# Reading a nanobody interface, mutation by mutation

The target is 5-carboxymethyl-2-hydroxymuconate isomerase from Streptomycetaceae.

Target sequence: MPHLTVEYSANTAGSFDPRSLAEDLHQAVVTIAGGRAGGCKTRFVRQDEVYIADGSPHYAMVHLEIALLSGRTAETKRALSAAAIDLLRRHVAPMPRFEVQCSVDIRDLDGDAYARHDEPRTEQ

Starting nanobody, numbered sequentially along the chain: DVQLVESGGGLVQPGGSLRLSCAASGRIPDNYWMGWFRQAPGKEREFIGAILEILRITYYAVSEKGRFTISRDNSKNTLYLQMNSLRPEDTAVYYCAAFPSIEAGDTGEEGIYWGQGTLVTVSS

Backbone model:
Amino acid sequence: MPHLTVEYSANTAGSFDPRSLAEDLHQAVVTIAGGRAGGCKTRFVRQDEVYIADGSPHYAMVHLEIALLSGRTAETKRALSAAAIDLLRRHVAPMPRFEVQCSVDIRDLDGDAYARHDEPRTEQ
Amino acid sequence: DVQLVESGGGLVQPGGSLRLSCAASGRIPDNYWMGWFRQAPGKEREFIGAILEILRITYYAVSEKGRFTISRDNSKNTLYLQMNSLRPEDTAVYYCAAFPSIEAGDTGEEGIYWGQGTLVTVSS
Repeated sequence: MPHLTVEYSANTAGSFDPRSLAEDLHQAVVTIAGGRAGGCKTRFVRQDEVYIADGSPHYAMVHLEIALLSGRTAETKRALSAAAIDLLRRHVAPMPRFEVQCSVDIRDLDGDAYARHDEPRTEQ
Repeated sequence: DVQLVESGGGLVQPGGSLRLSCAASGRIPDNYWMGWFRQAPGKEREFIGAILEILRITYYAVSEKGRFTISRDNSKNTLYLQMNSLRPEDTAVYYCAAFPSIEAGDTGEEGIYWGQGTLVTVSS
């Protein structure tokens, strides 16, 4: 049930492969925080309109939010953010004309209020 | 079955260096971390750091201050801990472990393979 959101400025589009990044991020979540990869969902959100710092066009951003059910230790969350920022750095191709600002935030989901329903696939 | 055997512990003077080895036998799952913990007399077991080979991540605990380096020789199925600038407070039994997630290692959950430990004494 981890929810991952990669929000990125349009000038970084094409600098990383979303599928490859999501595969690595899902493995990082499972091997750091536990759980099943089948519960991870990653979405990629392109932002066409951004204003970073003083608004100069050489700024770019990639921001990852990872939402987990609450209860993981502080060590686990720090390990996950460290691994995730390293994966972002390795996946985003060099862009020497830009200052690419990457960030990761780990958020707790309220387990008492979190709900889900999976509709099973019935056709192959 | 999986067995982990530490070696290389001993008595060392403050400021000295020591390299611990952990020989692994049996099959450790590819998605497991291999890492080091220590336990000083009268204290809880403390995480030092670990390697996850499939993502090529090395993670060090927040308390680690850069004096220790973890490395792995996959051809020998051996994990190393290089300890430099040793201090009397580094005196502890050092344990090698293989574990499924950072969360599992931090909480002591099931599924962890532990070595027997090797004593390191730092004394002036």

All structures and binding effects described here are computed predictions, not experimental measurements.

## Tyr59 in CDR2 and Glu103 in CDR3

The first candidate makes three mutations in the nanobody: Asn31Leu, Leu52Ser and Tyr59Glu. The calculation strongly disfavors it and finds no reliable binding pose. In the starting binder, Asn31 grazes target Thr31 and Leu52 rests against it, while Tyr59 hydrogen-bonds to target Glu75 and Arg78 and lies over Ala79 and Ala82. Replacing that ring with a negative charge near Glu75 is a plausible cost, though the three effects cannot be separated.

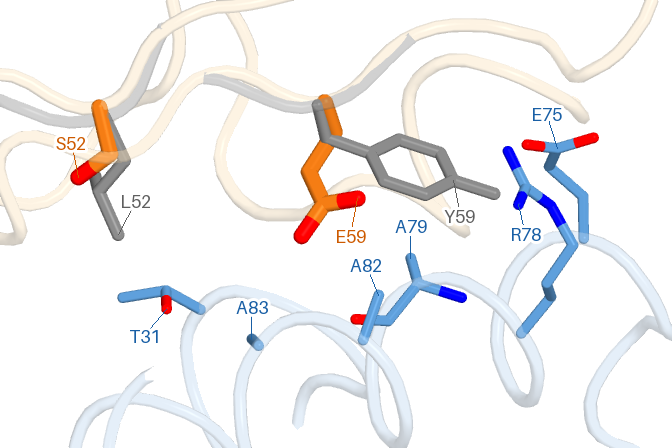
Tyr59Glu and Leu52Ser overlaid on the parent pose near target Thr31, Glu75 and Arg78, with old side chains gray, new ones orange and target residues blue. Here and below, any dashes link polar atoms that lie close in one sampled model; the discussion ignores those that don't recur across predictions.

Glu103Thr, made alone, is also heavily disfavored. The binder's glutamate fits against target Ala33, Arg72 and Thr76 and hydrogen-bonds to Thr73 and Thr76, while its backbone pairs with that of Ile32. Threonine is probably too short to reach the same partners, and no convincing complex forms in the model.

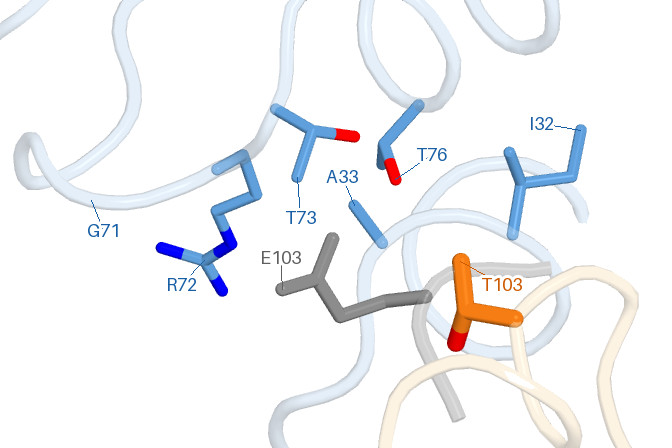
Glu103Thr beside target Ile32, Arg72, Thr73 and Thr76.

Next comes Tyr59Arg, which the calculation disfavors by a wide margin. The binder is left without a dependable pose. Arginine can donate hydrogen bonds, but it likely covers target Ala79 and Ala82 less well than a ring does, and it would put a positive charge beside target Arg78.

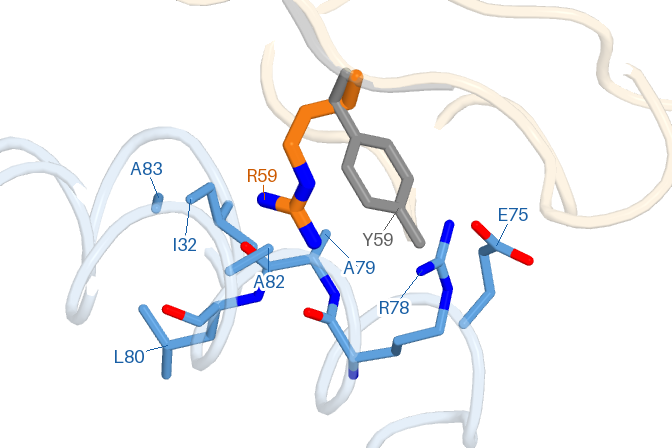
Tyr59Arg overlaid on the parent pose, with target Glu75, Arg78, Ala79 and Ala82.

Combining Ile54His, Ser101Ile and Glu103Leu gives a sharply disfavored candidate whose placement is uncertain. Originally, binder Ile54 touches target Gln27, and binder Ser101 sits against target Thr31 and Ile32. Either change could hurt, as could a leucine at 103, whose side chain cannot hydrogen-bond to the target's threonines.

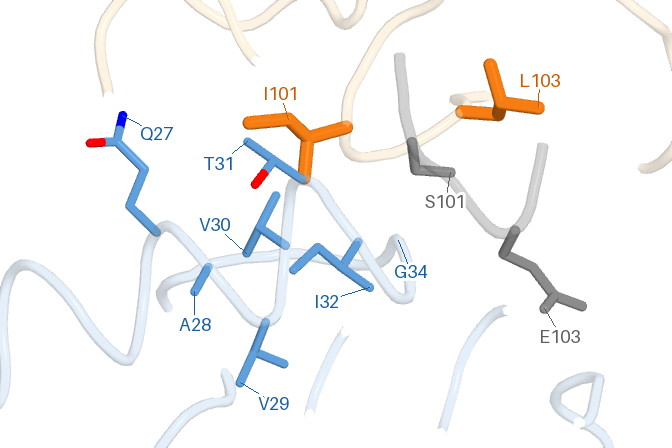
Glu103Leu and Ser101Ile overlaid on the parent pose, with target Thr31, Ile32 and Gly34.

## CDR2 along the target helices

Ile54Leu on its own is favored by the calculation and becomes the parent sequence. Both isomers lean on target Gln27, so the contacts do not explain the preference.

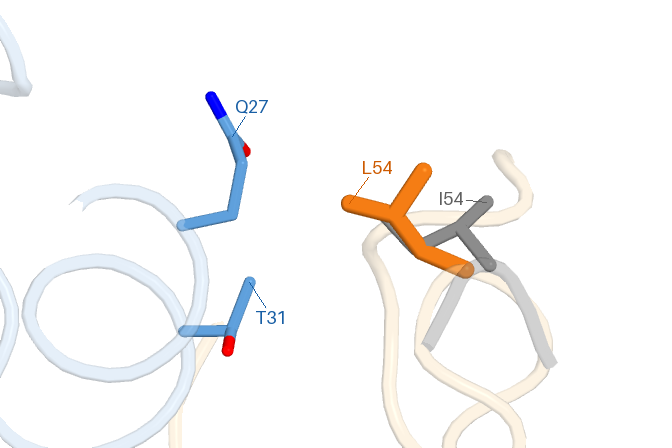
Ile54Leu near target Gln27 and Thr31.

Adding Arg56Gln and Tyr59Trp is disfavored, and neither mutation is kept. Glutamine removes a positive charge close to target Arg90 and only brushes that residue. Tryptophan still covers target Arg78, Ala79 and Ala82, but loses tyrosine's hydrogen bond and packing with Glu75. Binder Phe47 and Val62 also lose contacts with Glu75, and binder Glu103 loses its backbone hydrogen bond to target Thr76. These losses may outweigh any relief from charge repulsion.

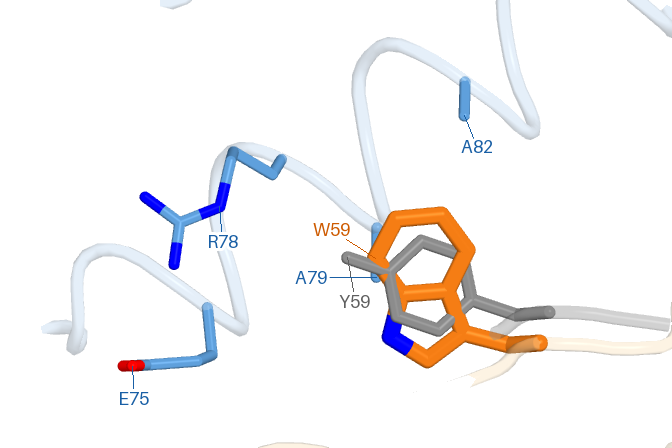
Tyr59Trp against target Glu75, Arg78, Ala79 and Ala82.

The next candidate pairs Leu55Ile with Arg56Lys and is strongly disfavored. In the parent sequence, Leu55 nestles against target Asp24, Gln27 and Ala28, and its backbone hydrogen-bonds to Arg90. The candidate has no trustworthy pose. Isoleucine branches closer to the backbone and may fit this spot poorly, while lysine keeps the like charge that binder Arg56 holds near target Arg90.

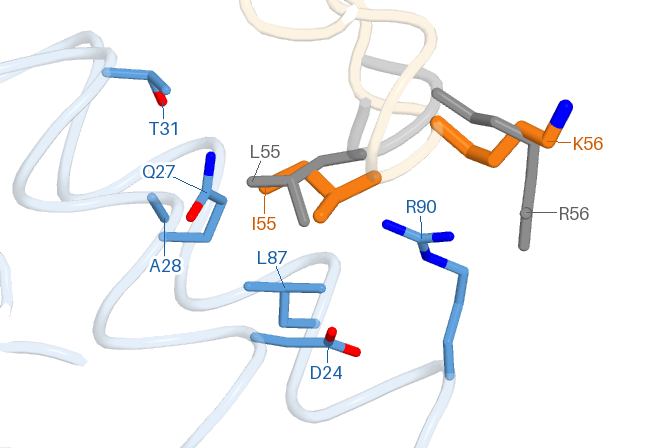
Leu55Ile and Arg56Lys among target Asp24, Gln27, Ala28 and Arg90.

With Leu52Asn and Ile57Phe, the calculation favors the candidate, and both mutations join the parent sequence. Binder Ile57 reaches only target Ala83, whereas phenylalanine spreads across Ala82, Ala83 and Asp86. Asparagine at 52 keeps just a glancing contact with target Thr31. Elsewhere, binder Leu55 trades target Asp24 for Ile32, and target Thr31 loses its packing with binder Ser101 and its backbone hydrogen bond with binder Ile102. The ring's wider coverage of the helix could explain the gain, but neither mutation is tested alone.

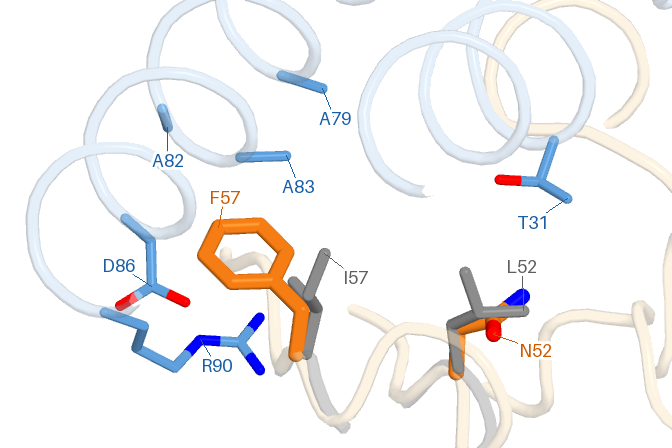
Ile57Phe and Leu52Asn with target Thr31, Ala82, Ala83 and Asp86.

## CDR1 and the edges of the interface

Asn31Thr is neither favored nor disfavored to any clear degree, so the parent sequence stays. Old and new side chains alike only skim the target's Thr31, which suggests that little depends on this swap.

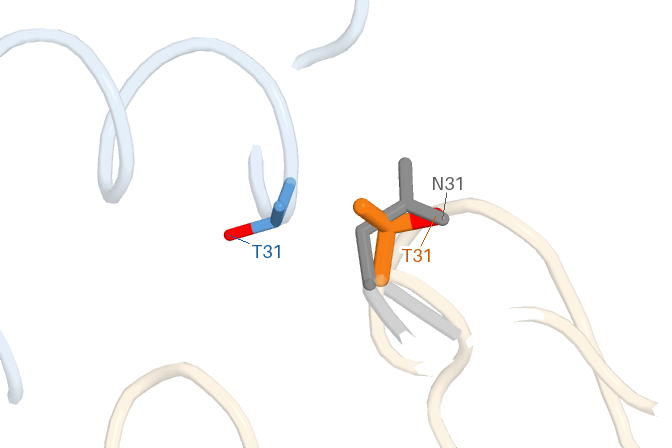
Binder mutation Asn31Thr next to target Thr31.

Asn31Thr then appears with Leu54Ile and Asp106Leu. This trio is favored and carried forward, returning binder position 54 to its starting isoleucine, still against target Gln27. The binder's Thr31 remains a marginal contact. Leucine at 106 gives up aspartate's hydrogen bond and packing with target Thr73 but stays against Glu75, so removing an acid from beside another acid may help. Binder Val62 gains packing on Glu75 as binder Phe47 loses it. Binder Ile102 regains its backbone hydrogen bond to target Thr31, while binder Glu103 loses its own to target Thr76. The credit belongs to the set.

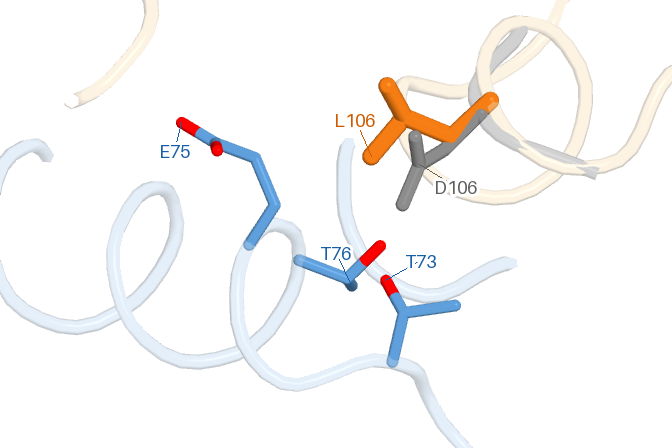
Asp106Leu beside target Thr73, Glu75 and Thr76.

## Across the CDR2 and CDR3 surface

A candidate carrying Leu55Tyr, Phe57Asn and Tyr59Phe is heavily disfavored, and the model cannot place it with confidence. Tyrosine may be too bulky for the spot where binder Leu55 meets target Gln27, Ala28 and Ile32. Asparagine removes the ring over target Ala82 and Ala83, and phenylalanine at 59 lacks the hydroxyl for bonding to target Glu75 and Arg78. Any of these could contribute.

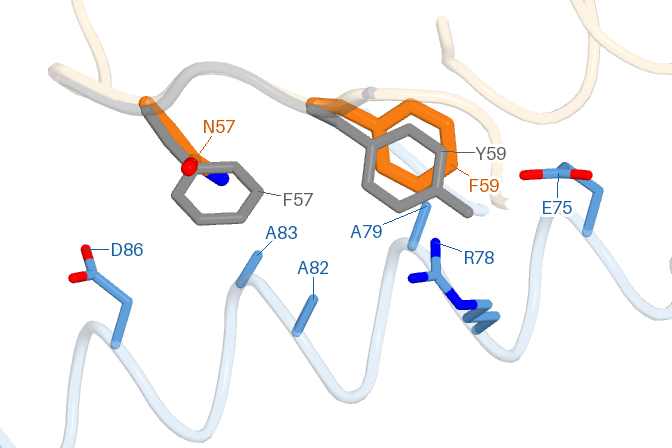
Tyr59Phe and Phe57Asn overlaid on the parent pose, with target Glu75, Arg78, Ala83 and Asp86.

Phe57Asp with Glu103Asp is likewise strongly disfavored, with no clear binding mode. The first mutation would replace a well-packed ring with a negative charge near target Asp86. The second keeps its charge but shortens the side chain by one carbon, perhaps leaving target Thr73 and Thr76 out of reach.

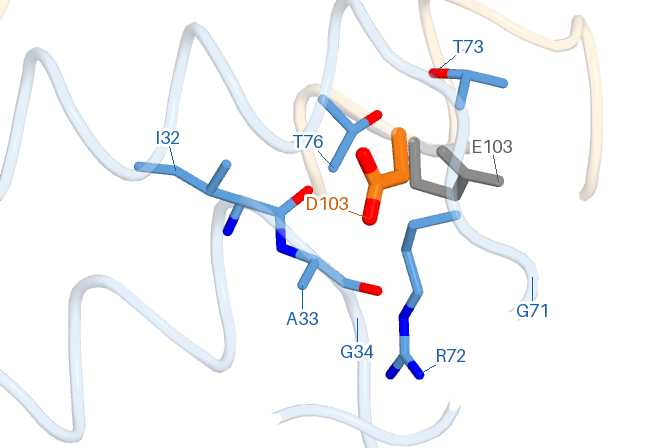
Glu103Asp overlaid on the parent pose, with target Ala33, Arg72, Thr73 and Thr76.

When Leu55Tyr is paired with Arg56Leu, the calculation sharply disfavors the result and offers no reliable complex. Binder Arg56 packs against target Arg90 in the parent sequence despite their like charges, so replacing it need not be a gain. Crowding by tyrosine near target Ala28 and Ile32 would fit both candidates containing Leu55Tyr, though neither isolates it.

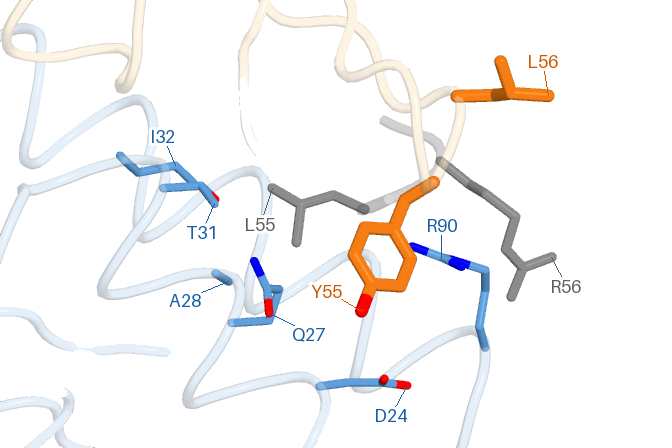
Leu55Tyr and Arg56Leu overlaid on the parent pose, with target Gln27, Ala28, Ile32 and Arg90.

Ile54Ser plus Ile102Glu is disfavored by a large margin, and its pose is unresolved. Serine offers less surface to target Gln27. Binder Ile102 lies against target Ile32 and Ala79 while its backbone pairs with Thr31 and Ile32, and a charge probably suits those nonpolar neighbors poorly.

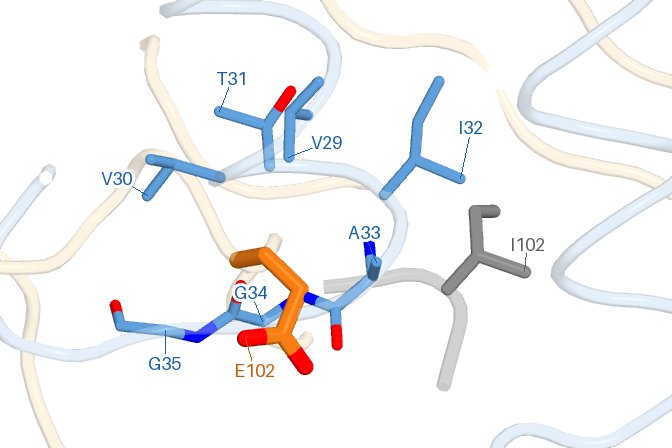
Ile102Glu overlaid on the parent pose, with target Thr31, Ile32 and Ala33.

Together, Tyr59Leu, Ser101Arg and Glu103Arg are strongly disfavored. Here a modelled pose shows what is lost. Binder Leu59 touches only target Ala79, and neither arginine holds a stable contact, so the hydrogen bonds to target Thr73 and Thr76 disappear. Binder Trp33 and Val62 also lose their hydrogen bonds to target Thr31 and Glu75, respectively. New packing between binder Leu55 and target Thr31 appears to be small compensation.

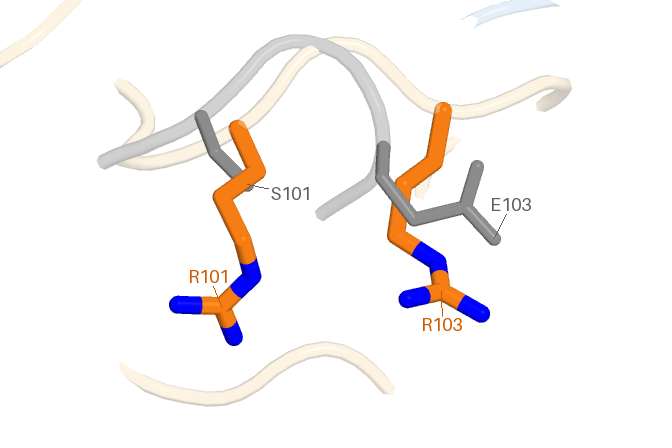
Glu103Arg and Ser101Arg, with the parent binder overlaid on the candidate's pose and no target residue close enough to draw.

## What this target wants from a binder

The best design of the series differs from the start by Asn31Thr, Leu52Asn, Ile57Phe and Asp106Leu. The calculation strongly favors it over the starting nanobody and predicts its interface with confidence.

Final sequence: DVQLVESGGGLVQPGGSLRLSCAASGRIPDTYWMGWFRQAPGKEREFIGAINEILRFTYYAVSEKGRFTISRDNSKNTLYLQMNSLRPEDTAVYYCAAFPSIEAGLTGEEGIYWGQGTLVTVSS

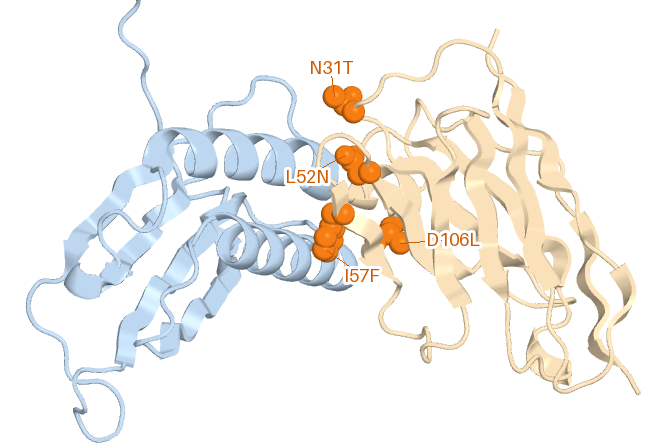
The final complex, with the target pale blue, the binder pale orange and side chains that differ from the start as orange spheres.

The predictions favor a binder anchored by Tyr59 and Glu103. Position 59 appears to need both a ring to cover the helix and a hydroxyl to meet target Glu75 and Arg78. Position 103 suits an acid long enough to reach target Thr73 and Thr76. Every candidate that changes either is disfavored, although only Tyr59Arg and Glu103Thr are tested alone.

Around these anchors, the favored binder offers nonpolar surface: leucine at 55 for target Ala28 and Ile32, phenylalanine at 57 for target Ala82 and Ala83, isoleucine at 102 for target Ile32 and Ala79, and leucine at 106 beside target Glu75. These preferences are inferred from combined mutations. Binder position 54 accommodates leucine or isoleucine, and position 31 asparagine or threonine.

The predictions argue against acids facing target Glu75 or Asp86, a charge at binder position 102, and reshaping the Leu55 and Arg56 pair. Even chemically conservative swaps deserve caution where a side chain's reach and shape already match the target.